Editing a minibinder against bacterial ribonuclease HII

The target is bacterial ribonuclease HII: MKFPDFSFEKRRWRASFKFVAGVDEVGRGSFAGPVMAGCVVFEKKTKIPDGIKINDSKKLRPLERRKANKWIKQNALAWGIGGASVSVINRLGMAKATKMAFRRAINDASRRLGGRIDFLLIDAFFIPYVRGLRRKNQQAIINGDEKSFSIAAASIIAKVERDKEMLRFSRKYPKYGWGRNKGYGTRQHQEALKKFGITRHHRKAFVSRFT

The starting binder is: NKFEKLLNFAFGNGASPKELLKLAEKEGFSEEVVQKMMELINKYQDNEKGVVKELAKYLKKLPKKEQKKAVKVLVKAIKGNPFMKEAFLKLVKK

In silico complex, binder last:
């Protein structure tokens, strides 16, 4: 199994970019809950850890992901989390909500950095209208969360945060199975929608055919 | 164009353009094809109808063997929902 490394980051550091950030989102395909994005900046001197798995967040077991999240927040130069609520998704649509989550994650990381992120490594899509981060300062990498250490780290912190939120919602709305399915459209979730209807945490356009 | 219907169905049922690109790379489309798909999706990212239209036009131009591969990718992009996969397969047969 290949693990992400710093090869994309090193190329940008050699081109004199100082603060290279990896970004990624989670929850885009879910029936319920927010979309969340992560943003992570590492120093040039950061060593890839032994005994901590940094990969696409979906490839990690829950304990591995939790350990990785802790390591990232302790060893990154900066990190940020941004989200867009179900209300935003229902009002503006997923494409705009996801871009809002990315911008919020970048701003959150910038506050921790005390400086300006000057290059983005992104899983697949460019993010328009981020000050100082136009297309020439962005690199879209297909399967970037399996290739870039910073993108993989961003996917991990975003998933840990979104999973916490879905667990919290599941305690108040236990009938939908969100603790296990994280809001995704499993058979259990669809059956619960037919029996009990939608909640304020449901993305209306995603679930209308089940209610 | 069958791909317009298939893409609209997939995107309306939880598939994402990002997951589509990820699966296309893993299913062995050439770097050129995957890069063109990424280019089209990024060009029209705020216009989902435009993404569907232009991507469907491109996929229809591929050799038939590659078109079958594209259908396989779209099925996989509908995230683990057997109910939606069955409905999707009905659309493919038309």

All structures and effects described here come from computation, and none has been confirmed by experiment.

The first mutant gives the binder leucine in place of Ala15, arginine in place of Lys22 and glutamate in place of Gln45. Ala15 has no lasting contact, Lys22 pairs with the target's Asp56 and Asp145, and Gln45 hydrogen-bonds to its Lys99 and Phe126 backbone. The edits are predicted to be tolerated without gain, so the starting design remains the baseline. Arg22 also reaches the target's Glu146, and Glu45 forms a salt bridge with Lys99, perhaps only making up for its lost backbone bond.

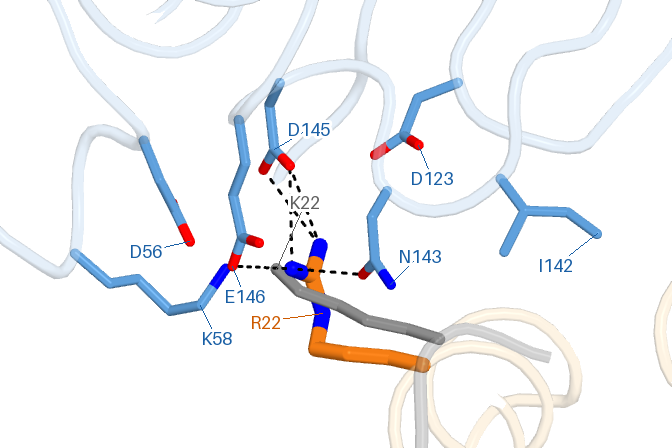
Arginine (orange) in place of binder Lys22 (gray), with target residues in blue, including Asp56, Asn143, Asp145 and Glu146. Here and below, any dashes link polar atoms that lie close in one sampled model; the description keeps to bonds found in a majority of the models.

The next mutant has leucine in place of both Pro17 and Gln45, and serine in place of Asn81. Pro17 rests on the target's Phe125, Gln45 bonds to its Lys99 and Phe126, and Asn81 to its Gln190. The predicted effect is neutral, and the baseline stands. Both leucines lie against Phe125, while Ser81 only grazes Gln190. Nonpolar packing may offset the lost hydrogen bonds.

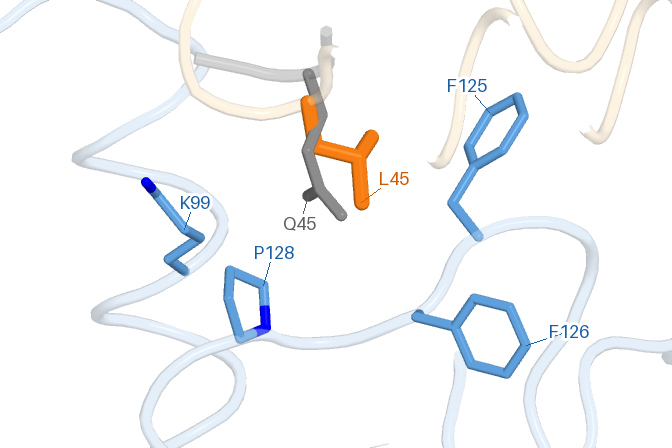
Leucine in place of binder Gln45, with target Lys99, Phe125 and Phe126.

Tyrosine in place of Asn13 comes with glutamine in place of Asn42. Asn13 hydrogen-bonds to the target's Arg209, and Asn42 meets its Phe125 and Phe126. This pair is predicted to be advantageous and becomes the baseline. Gln42 preserves the old contacts, including a bond to the Phe126 backbone, while Tyr13 lies against the target's Arg209 and Phe210. The ring's broad surface may help, though neither edit is tested alone.

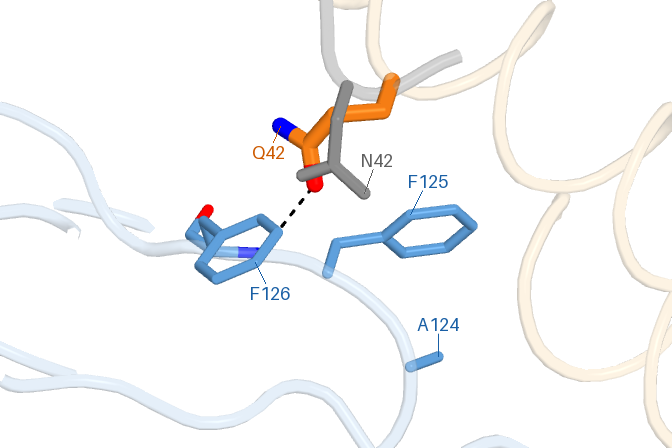
Glutamine in place of binder Asn42, with target Ala124, Phe125 and Phe126.

Another mutant carries tyrosine in place of Phe9, asparagine in place of Lys18 and proline in place of the binder's Glu25. Phe9 makes no regular contact. Lys18 forms salt bridges with the target's Asp24, Glu25 and Asp123, and the binder's Glu25 engages the target's Asn143 and Lys147. The combination is predicted to be severely damaging and is discarded. No reliable bound structure emerges. Plausibly, asparagine leaves the acidic cluster without a countercharge, and proline disturbs the binder's second helix.

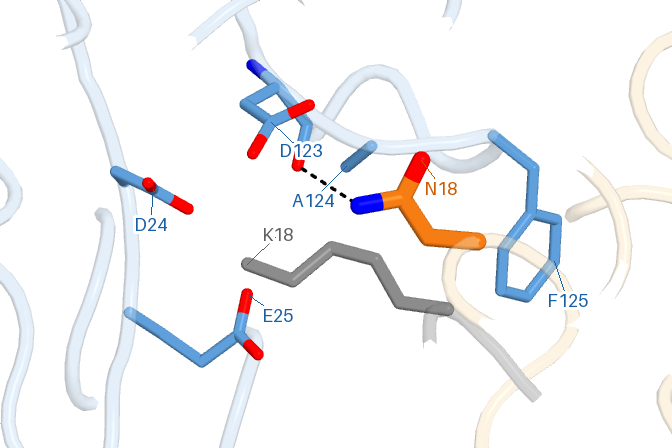
Asparagine in place of binder Lys18, with target Asp24, Glu25 and Asp123.

Glycine in place of Asn81 is combined with glutamine in place of Met84. In this binder loop, Asn81 bonds to the target's Gln190, while Met84 now has no steady partner. The exchange is predicted to be tolerated, leaving the baseline unchanged. Gly81 loses the contact and Gln84 takes it over, which probably explains the even result.

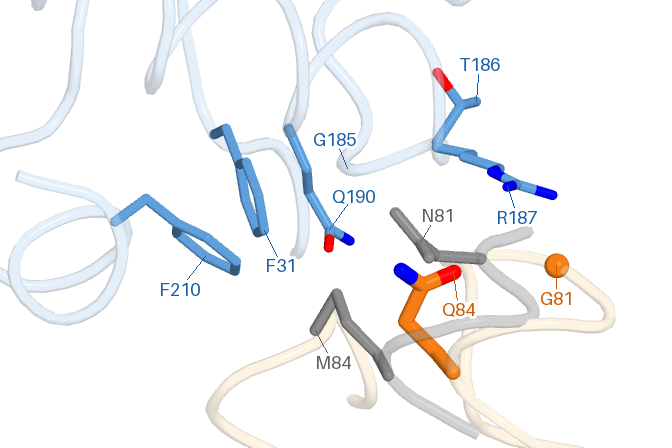
Glycine and glutamine in place of binder Asn81 and Met84, with target residues including Gln190.

The following mutant has aspartate in place of Ser16, leucine in place of Val34 and glutamate in place of Leu89. Ser16 touches the target's Arg28 and Val34 its Ile142; Leu89 has no lasting target contact. Predicted to be advantageous, all three edits are carried forward. The new contacts do not explain why: Asp16 sits near the target's like-charged Glu25, Leu34 only brushes Ile142, and Glu89 finds no partner. Elsewhere, the binder's Phe83 settles against the target's Gln190.

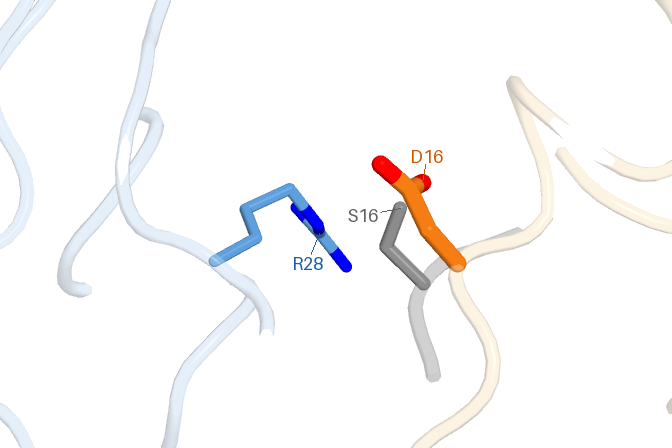
Aspartate in place of binder Ser16, with target Arg28.

Leucine in place of Ala15 and glutamate in place of Gln45 now return with Lys22 retained. Ala15 still lacks a partner, and Gln45 only skims the target's Ala95 and Lys99. Here the pair is predicted to be advantageous and joins the baseline. Leu15 makes no steady contact, but Glu45 rests on Ala95 and forms a salt bridge with Lys99. That pairing is the likelier cause, since on this background it replaces only faint contacts.

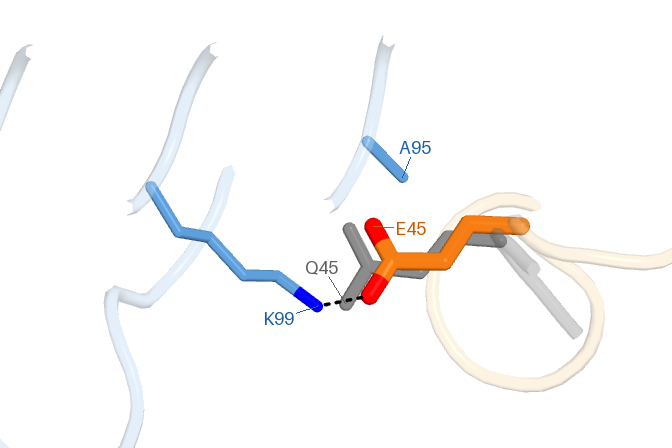
Glutamate in place of binder Gln45, with target Ala95 and Lys99.

Arginine in place of Lys22 is next paired with alanine in place of Met38. Lys22 currently bridges to the target's Asp56 and Glu146, and Met38 lies on its Phe125 and Phe126. Both together are predicted to be tolerated, with no advance on the baseline, which stays. Arg22 keeps only its packing against the target's Asn143, and Ala38 hardly reaches the surface. These losses cost surprisingly little, and the contacts offer no clear reason.

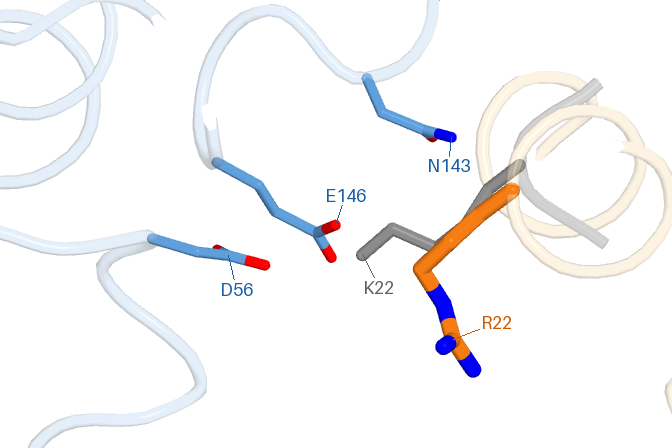
Arginine in place of binder Lys22, with target Asp56, Asn143 and Glu146.

On the binder's third helix, a mutant puts isoleucine in place of Leu34 and tyrosine in place of Ile41. Leu34 grazes the target's Ile142, and Ile41 presses on its Phe125. The prediction is that these edits are damaging, and they are dropped. Ile34 packs against Ile142, and Tyr41 adds a hydrogen bond to the target's Arg28, but the binder's Lys26 loses its salt bridge with the target's Glu146. The bulkier tyrosine may shift how the binder sits.

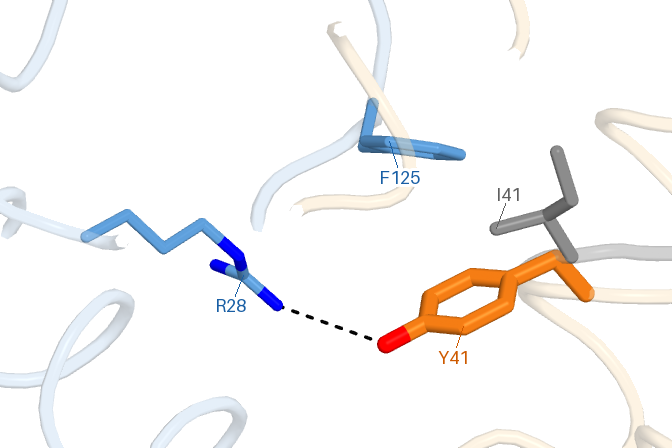
Tyrosine in place of binder Ile41, with target Arg28 and Phe125.

Next come alanine in place of Asp16, tyrosine in place of Leu21 and methionine in place of Phe83. Asp16 lies near the target's Glu25, Leu21 against its Phe125, and Phe83 against its Phe31, Gln190 and Phe210. This mutant is predicted to be highly damaging and is set aside. It has no dependable placement on the target. Tyrosine may crowd Phe125, but the blame cannot be assigned to one edit.

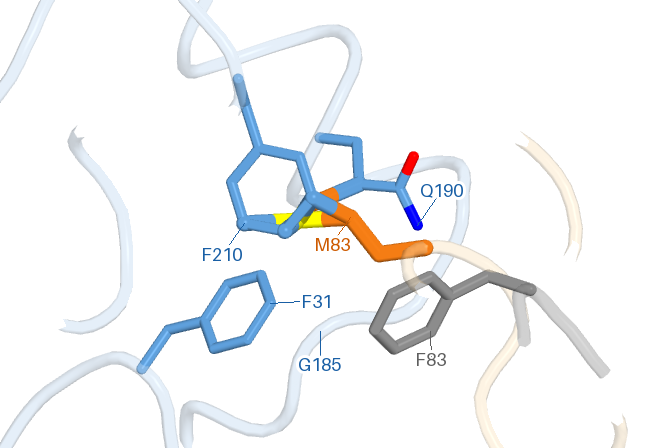
Methionine in place of binder Phe83, with target Phe31, Gln190 and Phe210.

Serine in place of Gly12 accompanies tryptophan in place of Lys18. The backbone of Gly12 bonds to the target's Arg209, and Lys18 pairs with the acidic cluster of Asp24, Glu25 and Asp123 on the target. The edits are predicted to be damaging, so the baseline holds. Ser12 loses the backbone bond. Trp18 keeps contact with the target's Ala124 and Phe125 but cannot form salt bridges, and the binder's Lys22 leaves its earlier acidic partners for Asp123. That shift suggests the cluster needs a positive charge.

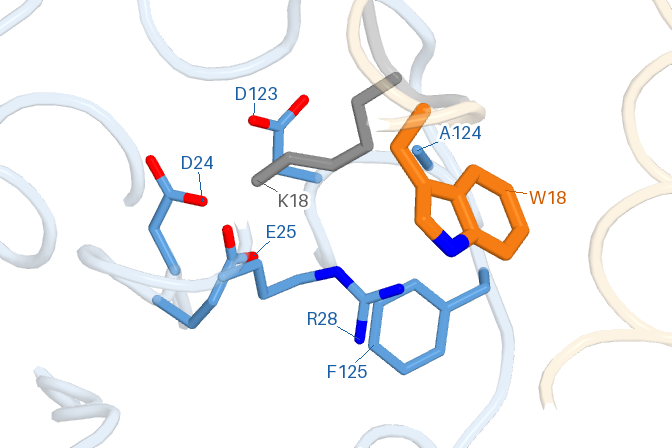
Tryptophan in place of binder Lys18, with target Asp24, Glu25, Asp123 and Phe125.

A further mutant has tryptophan in place of Leu34, which skims the target's Ile142, and threonine in place of Met38, which covers its Phe125 and Phe126. The pair is predicted to be strongly damaging and is not kept. Trp34 lies on Ile142, and Thr38 scarcely touches the target's Ala124. Since alanine at 38 was tolerated, lost methionine packing seems an insufficient explanation. Tryptophan's bulk, or threonine's poor fit to a helix, may matter more.

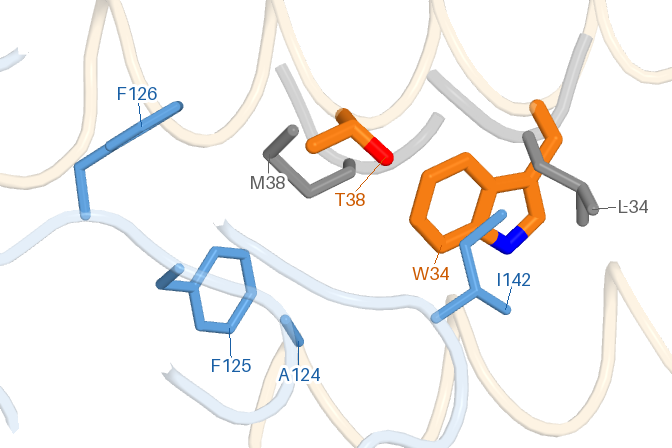
Tryptophan and threonine in place of binder Leu34 and Met38, with target Phe125, Phe126 and Ile142.

Proline in place of Lys18, lysine in place of Leu21 and tyrosine in place of Phe83 are then introduced together. On the target, the old residues meet the acidic cluster, Phe125 and the patch around Phe31, respectively. The predicted effect is severely damaging, and the baseline is retained. The complex cannot be modelled with confidence. Likely contributors are the loss of charge at 18, a proline within a helix, and a charge where leucine made a nonpolar contact.

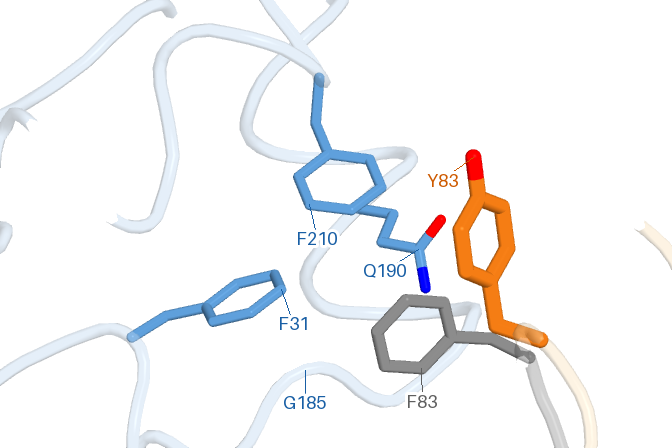
Tyrosine in place of binder Phe83, overlaid on the baseline's pose, with target Phe31, Gln190 and Phe210.

The next edits are valine in place of Glu19, alanine in place of Met38 and glutamate in place of Asn81. Only Met38 has steady contacts, with the target's Phe125 and Phe126. The mutant is predicted to be advantageous and becomes the baseline. Val19 and Glu81 have no partners and Ala38 makes only glancing contact, although the binder's Gln35 now reaches the target's Ile142. A small residue at 38 may let the helix settle differently, but the source of the gain is unclear.

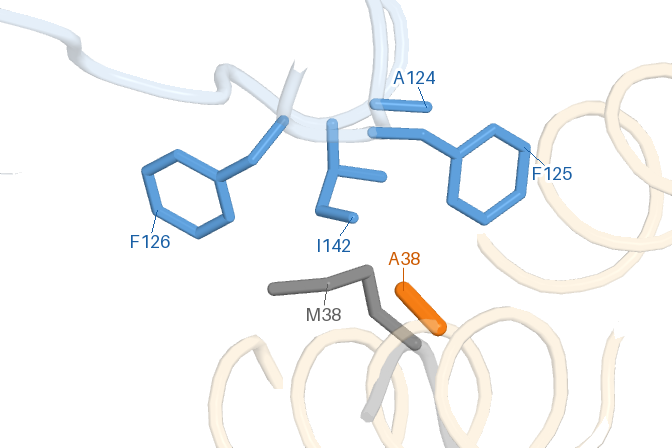
Alanine in place of binder Met38, with target Phe125, Phe126 and Ile142.

Histidine in place of Lys22 is joined by glutamine in place of Glu31 and leucine in place of Glu45. Lys22 pairs with the target's Asp56, Asp145 and Glu146, Glu31 brushes its Ile142 and Lys147, and Glu45 pairs with its Lys99. This set is predicted to be damaging and is left behind. His22 bonds to the target's Asn143, Gln31 loses contact, and Leu45 turns to the target's Phe125. Giving up salt bridges at both sites probably hurts, although losses at 22 and leucine at 45 were tolerated in earlier mutants.

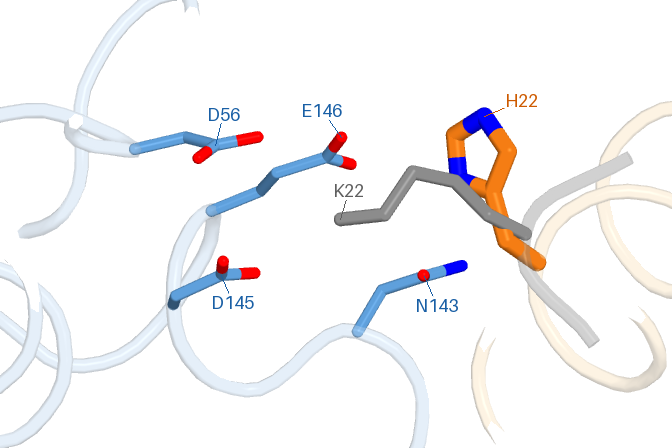
Histidine in place of binder Lys22, with target Asp56, Asn143, Asp145 and Glu146.

Glutamine in place of Glu31 reappears, with lysine in place of Phe83. Glu31 hardly touches the target, whereas Phe83 lies against its Phe31, Gly185, Gln190 and Phe210. These edits are predicted to be advantageous, and both enter the baseline. Gln31 remains marginal. Lys83 still packs against the target's Phe31 and adds hydrogen bonds to the backbone of its Gly29 and Gly185. Lysine's hydrocarbon stem and polar tip seem to suit a site offering both a ring and exposed backbone.

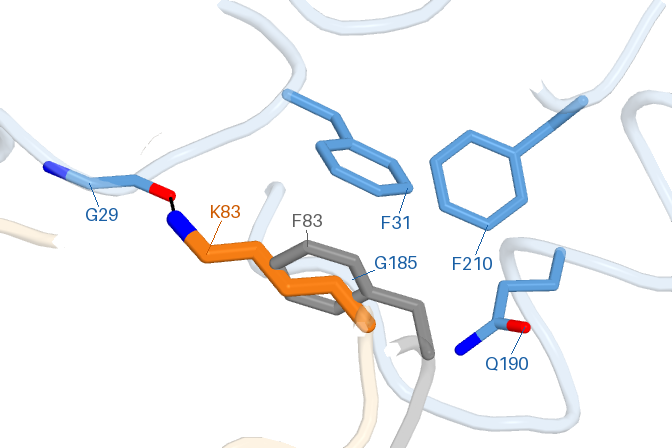
Lysine in place of binder Phe83, with target Gly29, Phe31 and Gly185.

Another mutant carries histidine in place of Gln31, phenylalanine in place of Leu34 and glutamate in place of Lys83. Gln31 grazes the target, Leu34 now rests on its Ile142, and Lys83 bonds to its Gly29 and Gly185. The trio is predicted to be highly damaging and is rejected. No trustworthy complex results. Glutamate cannot donate hydrogen bonds as lysine's tip does, and a ring at 34 may again be too large.

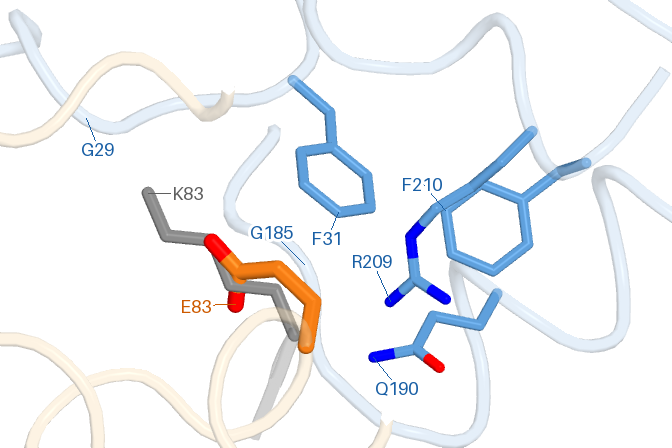
Glutamate in place of binder Lys83, with target Gly29, Phe31 and Gly185.

The best design overall is the baseline that gained Gln31 and Lys83. It has a confidently modelled interface and is predicted to be far better than the start: NKFEKLLNFAFGYGLDPKVLLKLAEKEGFSQEVLQKMAELIQKYEDNEKGVVKELAKYLKKLPKKEQKKAVKVLVKAIKGEPKMKEAFEKLVKK

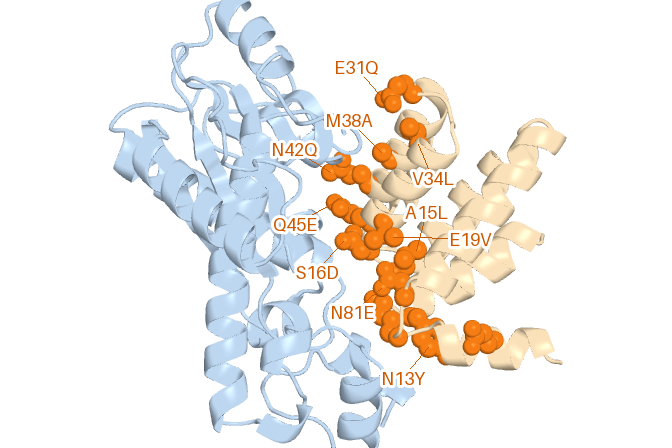
The final complex, with the target pale blue, the binder pale orange and side chains that differ from the start as orange spheres.

The predictions favor a binder that matches this target's charges around a nonpolar patch. Binder Lys18 serves the target's Asp24, Glu25 and Asp123, and every mutant replacing it fares worse, though always alongside other edits. Lys22 meets the target's Asp56, Asp145 and Glu146, with arginine tolerated. Acidic binder residues at 16, 25 and 45 face the target's Arg28, Lys147 and Lys99, respectively.

The target's Phe125 and Ile142 are best covered by modest aliphatic side chains: the binder's Pro17, Leu21, Leu34, Ala38 and Ile41, with Gln42 bonding to the target's Phe126 backbone. Binder Gly12 and Tyr13 suit the target's Arg209 and Phe210, and Lys83 suits its Gly29, Phe31 and Gly185. Allowing for the grouped edits, the predictions argue against aromatic rings at binder positions 21, 34 and 41, prolines at 18 or 25, a negative charge at 83, and above all the loss of the positive charge at 18.